# Minibinder mutations against a bacterial DUSAM domain-containing protein

Target sequence: MQAAIAAVHDEASRAEDTDWPQVLALYEVLMGLMDNPMVALNHAIATAMVHGPRAGLSLLEGLAREGRLEGNHRLDAVRAHLLERAGKTGAAVVHYRKAAERTTSLPERDYLLTQAARLSDEMA

Starting binder: MESKEEKVREFSRAIEELRASGPDLSWLAIMVENLRYMFVHPDDDDVREAIWKVYRIYVRAFERYLRRRRRRRRRRRRR

All structures and binding outcomes here are computed predictions, with no affinity measurements behind them.

## Glu33 to Leu and Tyr58 to Arg

Glu33, in the binder's second helix, formed a salt bridge with target Arg74 and lay near target Glu108. Tyr58, in the third helix, rested against target Trp20, Val23 and Tyr27. With Leu and Arg in their places, the variant ranked far lower than the start and had no reliable pose. Losing an ion pair or putting charge on a hydrophobic patch could each be responsible.

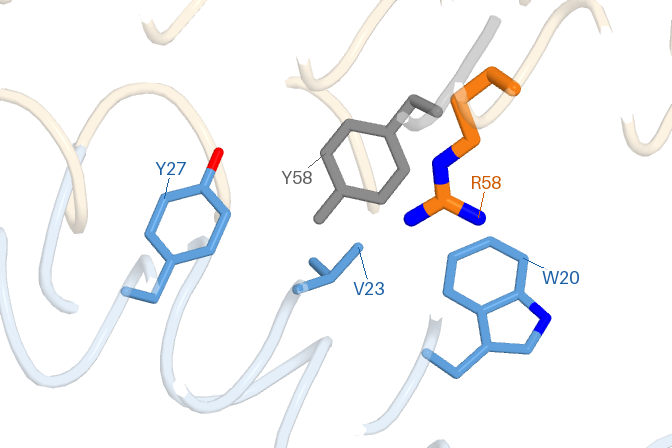
Tyr58 to Arg on the earlier pose, with the old side chain gray, the new one orange, and target Trp20, Val23 and Tyr27 blue. These views use one predicted model apiece and draw its polar contacts as dashes; the description keeps to bonds found in a majority of the models.

## Asp24 to Asn and Ser26 to Asp

Binder loop residue Asp24 grazed target Tyr111, and Ser26, early in the second helix, sat against it. Predicted affinity decreased when the pair became Asn and Asp. No dependable pose emerged. A carboxylate may sit poorly against that ring, though neither mutation was tested alone.

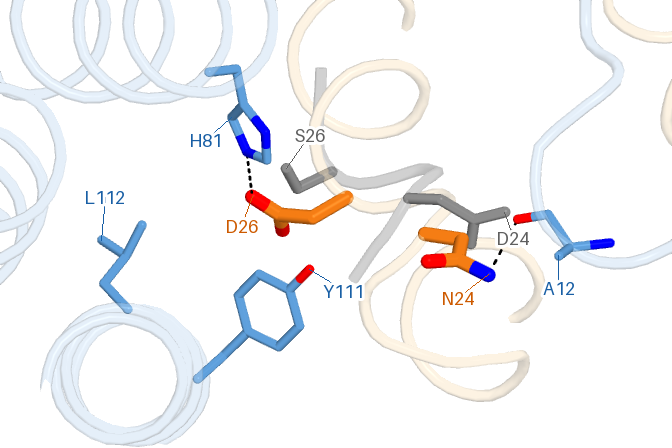
Ser26 to Asp and Asp24 to Asn, with target His81, Tyr111 and Leu112.

## Ile51 to Gly

Ile51, in the binder's third helix, contacted target Leu30. The Gly variant came out behind in the prediction, with its placement uncertain. Glycine offers no side chain for packing and tends to destabilize helices, and both effects may have mattered.

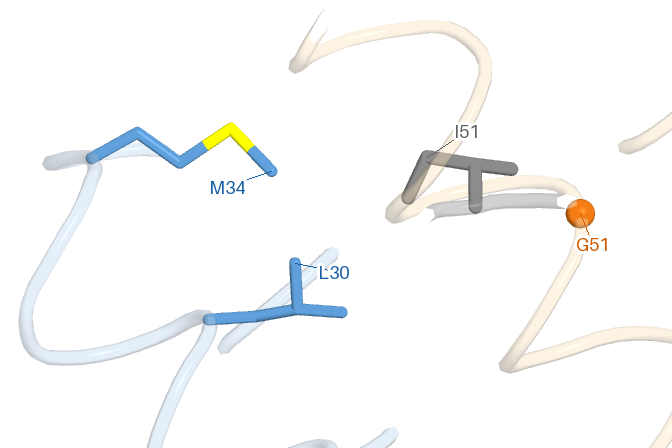
Ile51 to Gly on the earlier pose, with target Leu30 and Met34.

## Gly22 to Val and Tyr58 to Arg

Gly22, in the binder's loop, had no consistent target partner, whereas Tyr58 covered target Trp20, Val23 and Tyr27. This combination underperformed badly in silico and could not be placed reliably. Arg58 had now appeared in two large losses, making it a suspect, but it was never isolated.

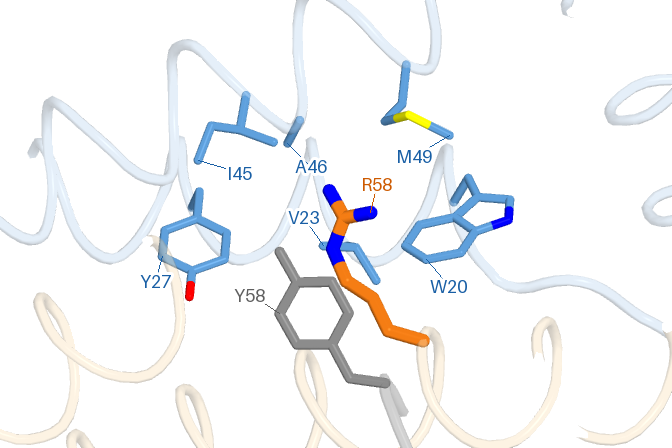
Tyr58 to Arg on the earlier pose, with target Trp20, Val23, Tyr27 and Ile45.

## Tyr58 to His

Here the binder's Tyr58, lying on target Trp20, Val23 and Tyr27, was changed alone. The variant was predicted to bind more tightly and became the best design so far. His58 retained only the contact with target Tyr27, while the binder shifted and its Met38 reached target Asn36. A smaller ring may have let the helices settle better, something a long, charged Arg would be unlikely to do.

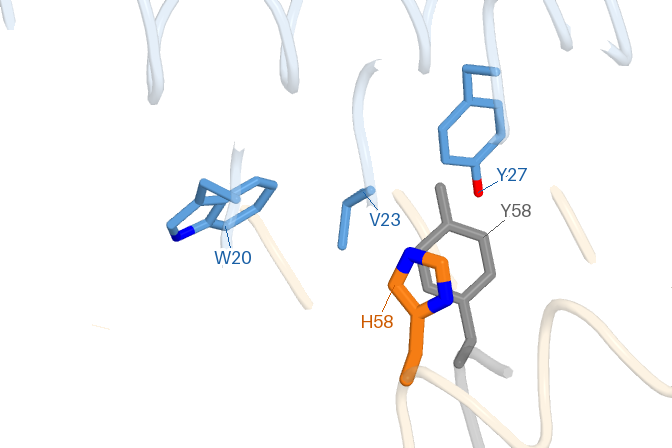
Tyr58 to His, with target Trp20, Val23 and Tyr27.

## Pro23 to Tyr and Ile30 to Phe

In the His58 design, loop residue Pro23 touched target Arg118, and second-helix Ile30 fitted against target Ala77, Val78 and His81. Introducing both aromatic residues cut predicted affinity sharply. Tyr23 found no lasting partner, and Phe30 contacted target Ile45, Arg74 and Val78. The binder moved, separating its Arg19 from target Tyr111. Extra bulk or lost loop rigidity could have displaced it.

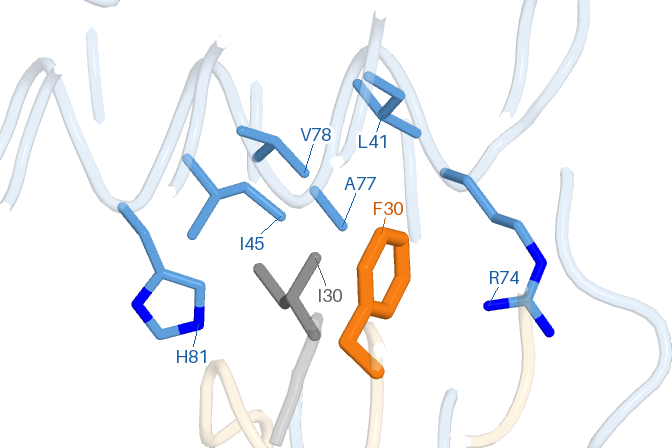
Ile30 to Phe, with target Ile45, Arg74, Ala77, Val78 and His81.

## Asn34 to Lys

The binder's Asn34, in the second helix, nestled against target Met38 and Asn42 and hydrogen-bonded to the latter. With Lys, the design ranked far lower, and no convincing pose was found. Lysine probably could not reproduce the short amide's bond, and it would bring positive charge toward target Arg74.

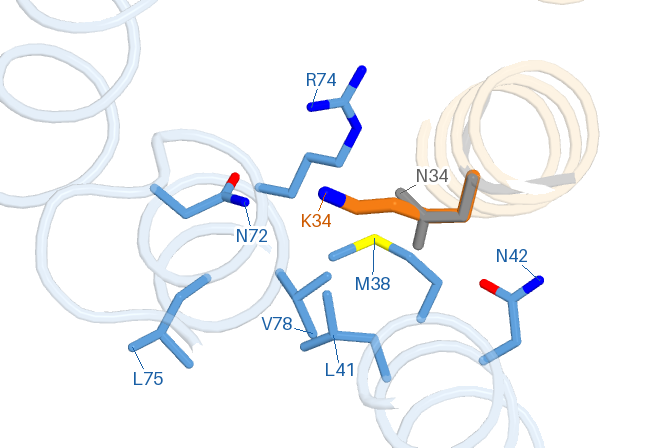
Asn34 to Lys on the earlier pose, with target Met38, Asn42 and Arg74.

## Met31 to Leu

Second-helix Met31 contacted target Trp20, Tyr27, Asn42 and Ile45, and its backbone hydrogen-bonded to Asn42. The Leu variant was predicted to bind much more weakly. Its pose was unresolved, but the result suggests that hydrophobicity alone was insufficient: flexible, unbranched methionine may fit where branched leucine cannot.

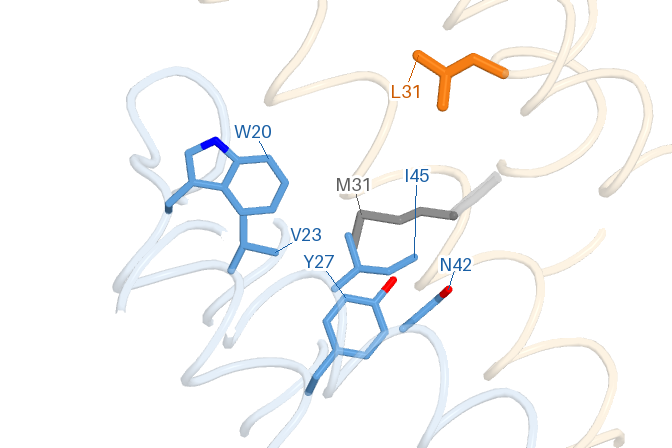
Met31 to Leu on the earlier pose, with target Trp20, Tyr27, Asn42 and Ile45.

## Glu33 to Met

In the best design so far, binder Glu33 no longer showed its salt bridge, only a potentially repulsive approach to target Glu108. Replacing it with Met put the variant far behind in the prediction, without a trustworthy pose. Those contacts did not explain the loss, although attraction to nearby target Arg74 may still have counted.

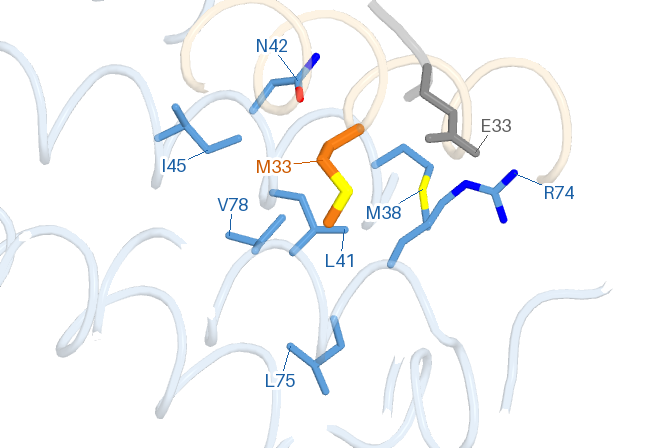
Glu33 to Met on the earlier pose, with target Met38, Arg74 and Val78.

## Asn34 to Gln

This mutation lengthened binder Asn34, the hydrogen-bond partner of target Asn42, by one carbon while keeping its amide. Predicted affinity decreased steeply, and the binder's position became uncertain. Together with the Lys result, this suggested a site with little room for a longer side chain.

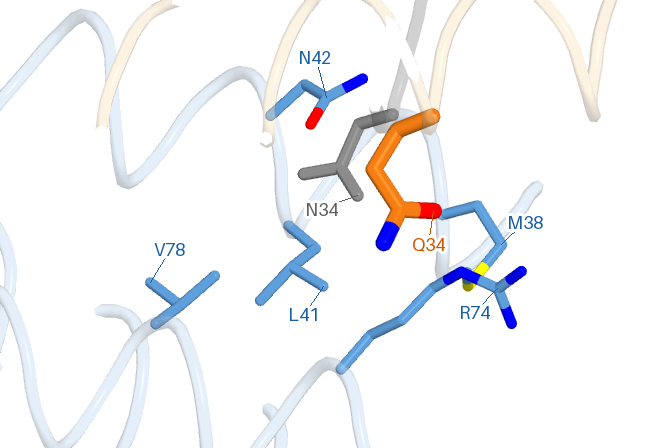
Asn34 to Gln, with target Met38, Leu41 and Asn42.

## Ile57 to Leu and Arg64 to Leu

In the binder's third helix, Ile57 brushed target Leu26, and Arg64 made a salt bridge and a backbone hydrogen bond with target Glu16. The double Leu variant ranked about level and was not carried forward. Leu57 contacted target Ala12, Ala15 and Leu26, Leu64 touched target Asp19, and binder Arg68 formed a salt bridge with that aspartate. These gains may have offset the lost bonds.

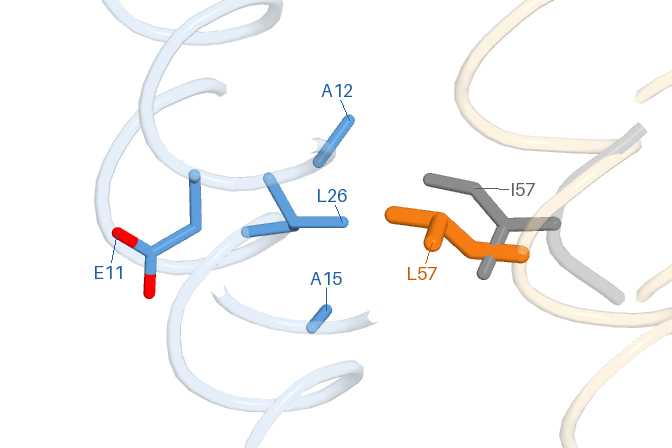
Ile57 to Leu, with target Ala12, Ala15 and Leu26.

## Pro23 to Glu

Pro23, the binder loop residue resting on target Arg118, was now changed alone. The Glu variant underperformed in silico. It formed no salt bridge with Arg118 and only skimmed target Tyr111. As the pose shifted, binder Val47 reached target Leu33, but His58 left target Tyr27. Proline may help by holding the loop in shape, which would also fit the earlier Tyr23 variant.

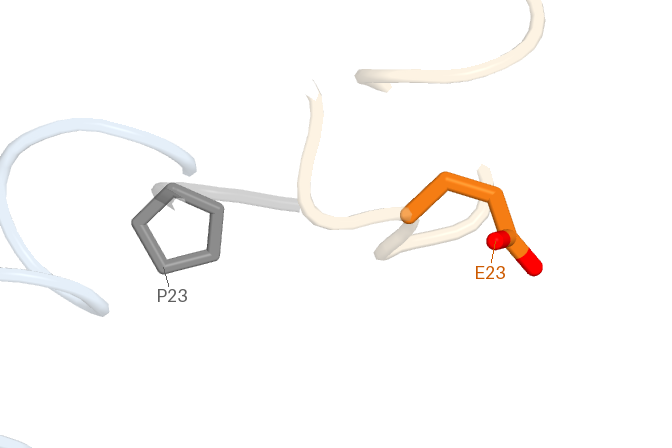
Pro23 to Glu, with the old binder overlaid on the new pose and no target residue near enough to draw.

## Arg19 to Lys and Ser26 to Tyr

Arg19, in the binder's first helix, lay against target Tyr111 and formed a salt bridge with Glu108. Ser26 also touched Tyr111 and hydrogen-bonded to target His81. The Lys and Tyr variant ranked much lower. Lys19 kept the salt bridge but lost Tyr111, while Tyr26 contacted target Ala77, His81, Glu108 and Tyr111, hydrogen-bonding to Glu108. The binder shifted, bringing its Arg36 near target Arg74 and pulling His58 off target Tyr27. Local gains may have cost the wider fit, though the two mutations could not be separated.

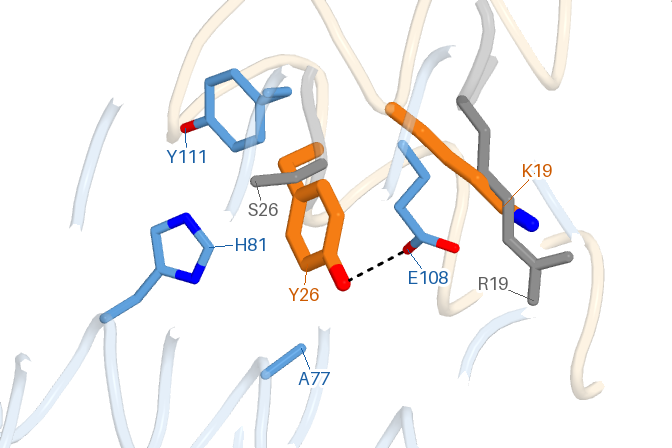
Ser26 to Tyr and Arg19 to Lys, with the old binder overlaid and target Ala77, His81, Glu108 and Tyr111.

## Glu33 to Tyr

Binder Glu33, still close to the like charge of target Glu108, was exchanged for an aromatic residue. Much weaker binding was predicted, with no settled pose. As with Met, losing the negative charge near target Arg74 was a plausible cause.

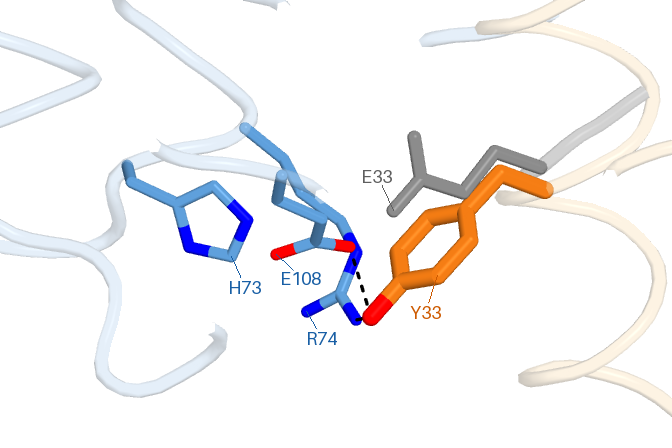
Glu33 to Tyr, with target His73, Arg74 and Glu108.

## Val47 to Phe

Val47, early in the binder's third helix, touched target Met34. The Phe variant came out far behind in the prediction and lacked a credible pose. The large ring may have crowded a contact suited to a compact side chain.

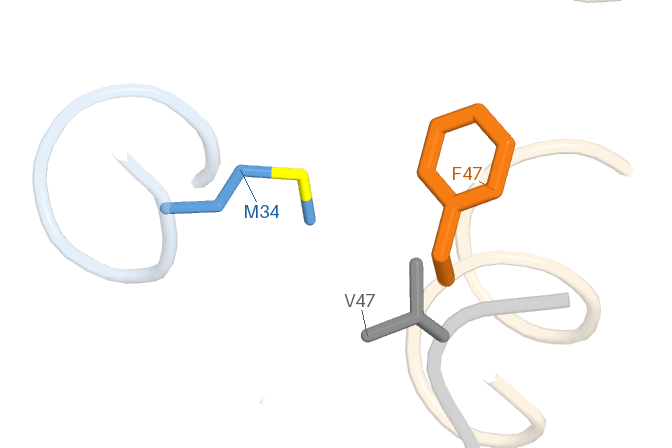
Val47 to Phe on the earlier pose, with target Met34.

## Glu33 to Lys and Arg64 to Lys

Binder Glu33 lay near target Glu108, and Arg64 was paired with target Glu16. Making both Lys produced a large decrease in predicted affinity and left the pose undetermined. Charge reversal beside target Arg74 was the likelier cause, since every Glu33 replacement had fared poorly, whereas Arg64 had been replaced in a variant that held level.

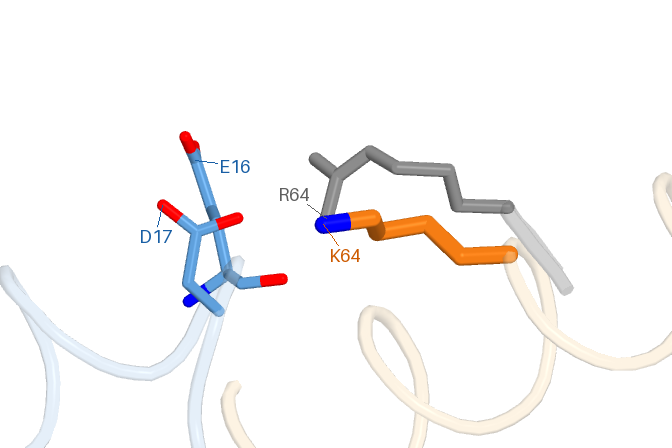
Arg64 to Lys on the earlier pose, with target Glu16 and Asp17.

## Tyr37 to Trp

Tyr37, in the binder's second helix, leaned on target Met38 and Arg74. With Trp, predicted affinity was essentially unchanged, so the His58 design remained the best so far. Trp37 kept both partners, while binder Met38 lost target Asn36. The larger ring apparently added little.

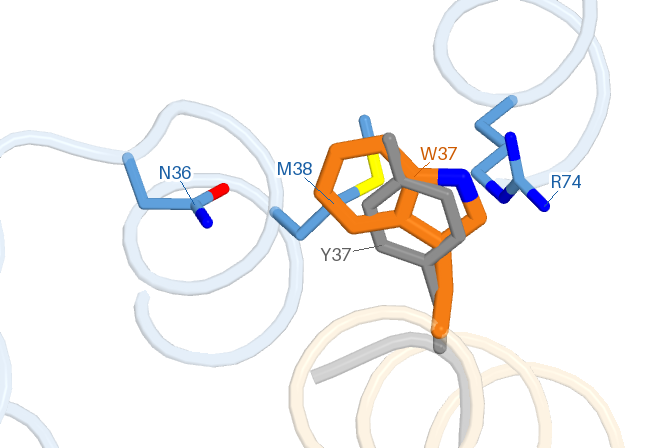
Tyr37 to Trp, with target Asn36, Met38 and Arg74.

## Trp27 to Arg and Tyr37 to Glu

Second-helix Trp27 lay against target Trp20, Ile45 and Met49, and Tyr37 against target Met38 and Arg74. The variant with Arg and Glu outperformed the best design so far by a wide margin in silico and replaced it.

In a shifted pose, Arg27 kept all three partners and added a hydrogen bond to target His81, despite approaching target Arg85. Glu37 kept both partners and gained a salt bridge with Arg74. Each seemed to preserve packing through its carbon chain while adding a polar interaction at its tip, but neither could be credited separately.

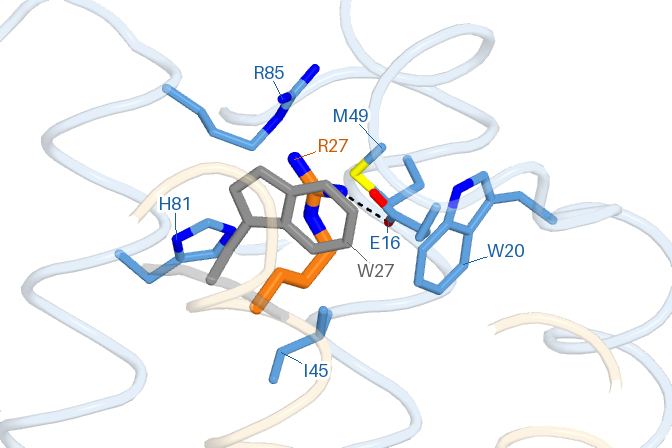
Trp27 to Arg, with target Trp20, Ile45, Met49, His81 and Arg85.

## The best design overall

The final binder carried Tyr58 to His, Trp27 to Arg and Tyr37 to Glu. It ranked far higher than the start, and its interface was predicted with confidence.

Final sequence: MESKEEKVREFSRAIEELRASGPDLSRLAIMVENLREMFVHPDDDDVREAIWKVYRIHVRAFERYLRRRRRRRRRRRRR

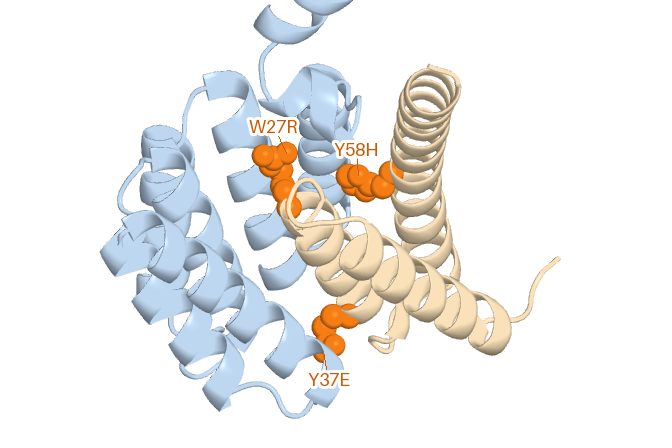
The final complex, with the target pale blue, the binder pale orange and the mutated side chains as orange spheres.

## What this target wants from a binder

The predictions favored a closely fitted second helix, with unbranched Met31 against target Trp20, Tyr27 and Ile45, and short Asn34 bonded to target Asn42. They also favored negative charge near target Arg74, which formed salt bridges with both Glu33 and Glu37 in the final model. Arg27, introduced together with Glu37, combined hydrophobic packing with a bond to target His81.

On the third helix, the preferred residues were compact Val47 and hydrophobic Ile51 against target Met34, and His58, which finally touched target Val23 and hydrogen-bonded to Tyr27. Pro23 was worth keeping against target Arg118, while positions 57 and 64 appeared more tolerant.

The predictions argued against replacing Glu33, lengthening Asn34, branching position 31, enlarging Val47 or stripping Ile51 of its side chain. Arg at 58, Phe at 30 and Asp or Tyr at 26 were also disfavored, though only in combination with other mutations.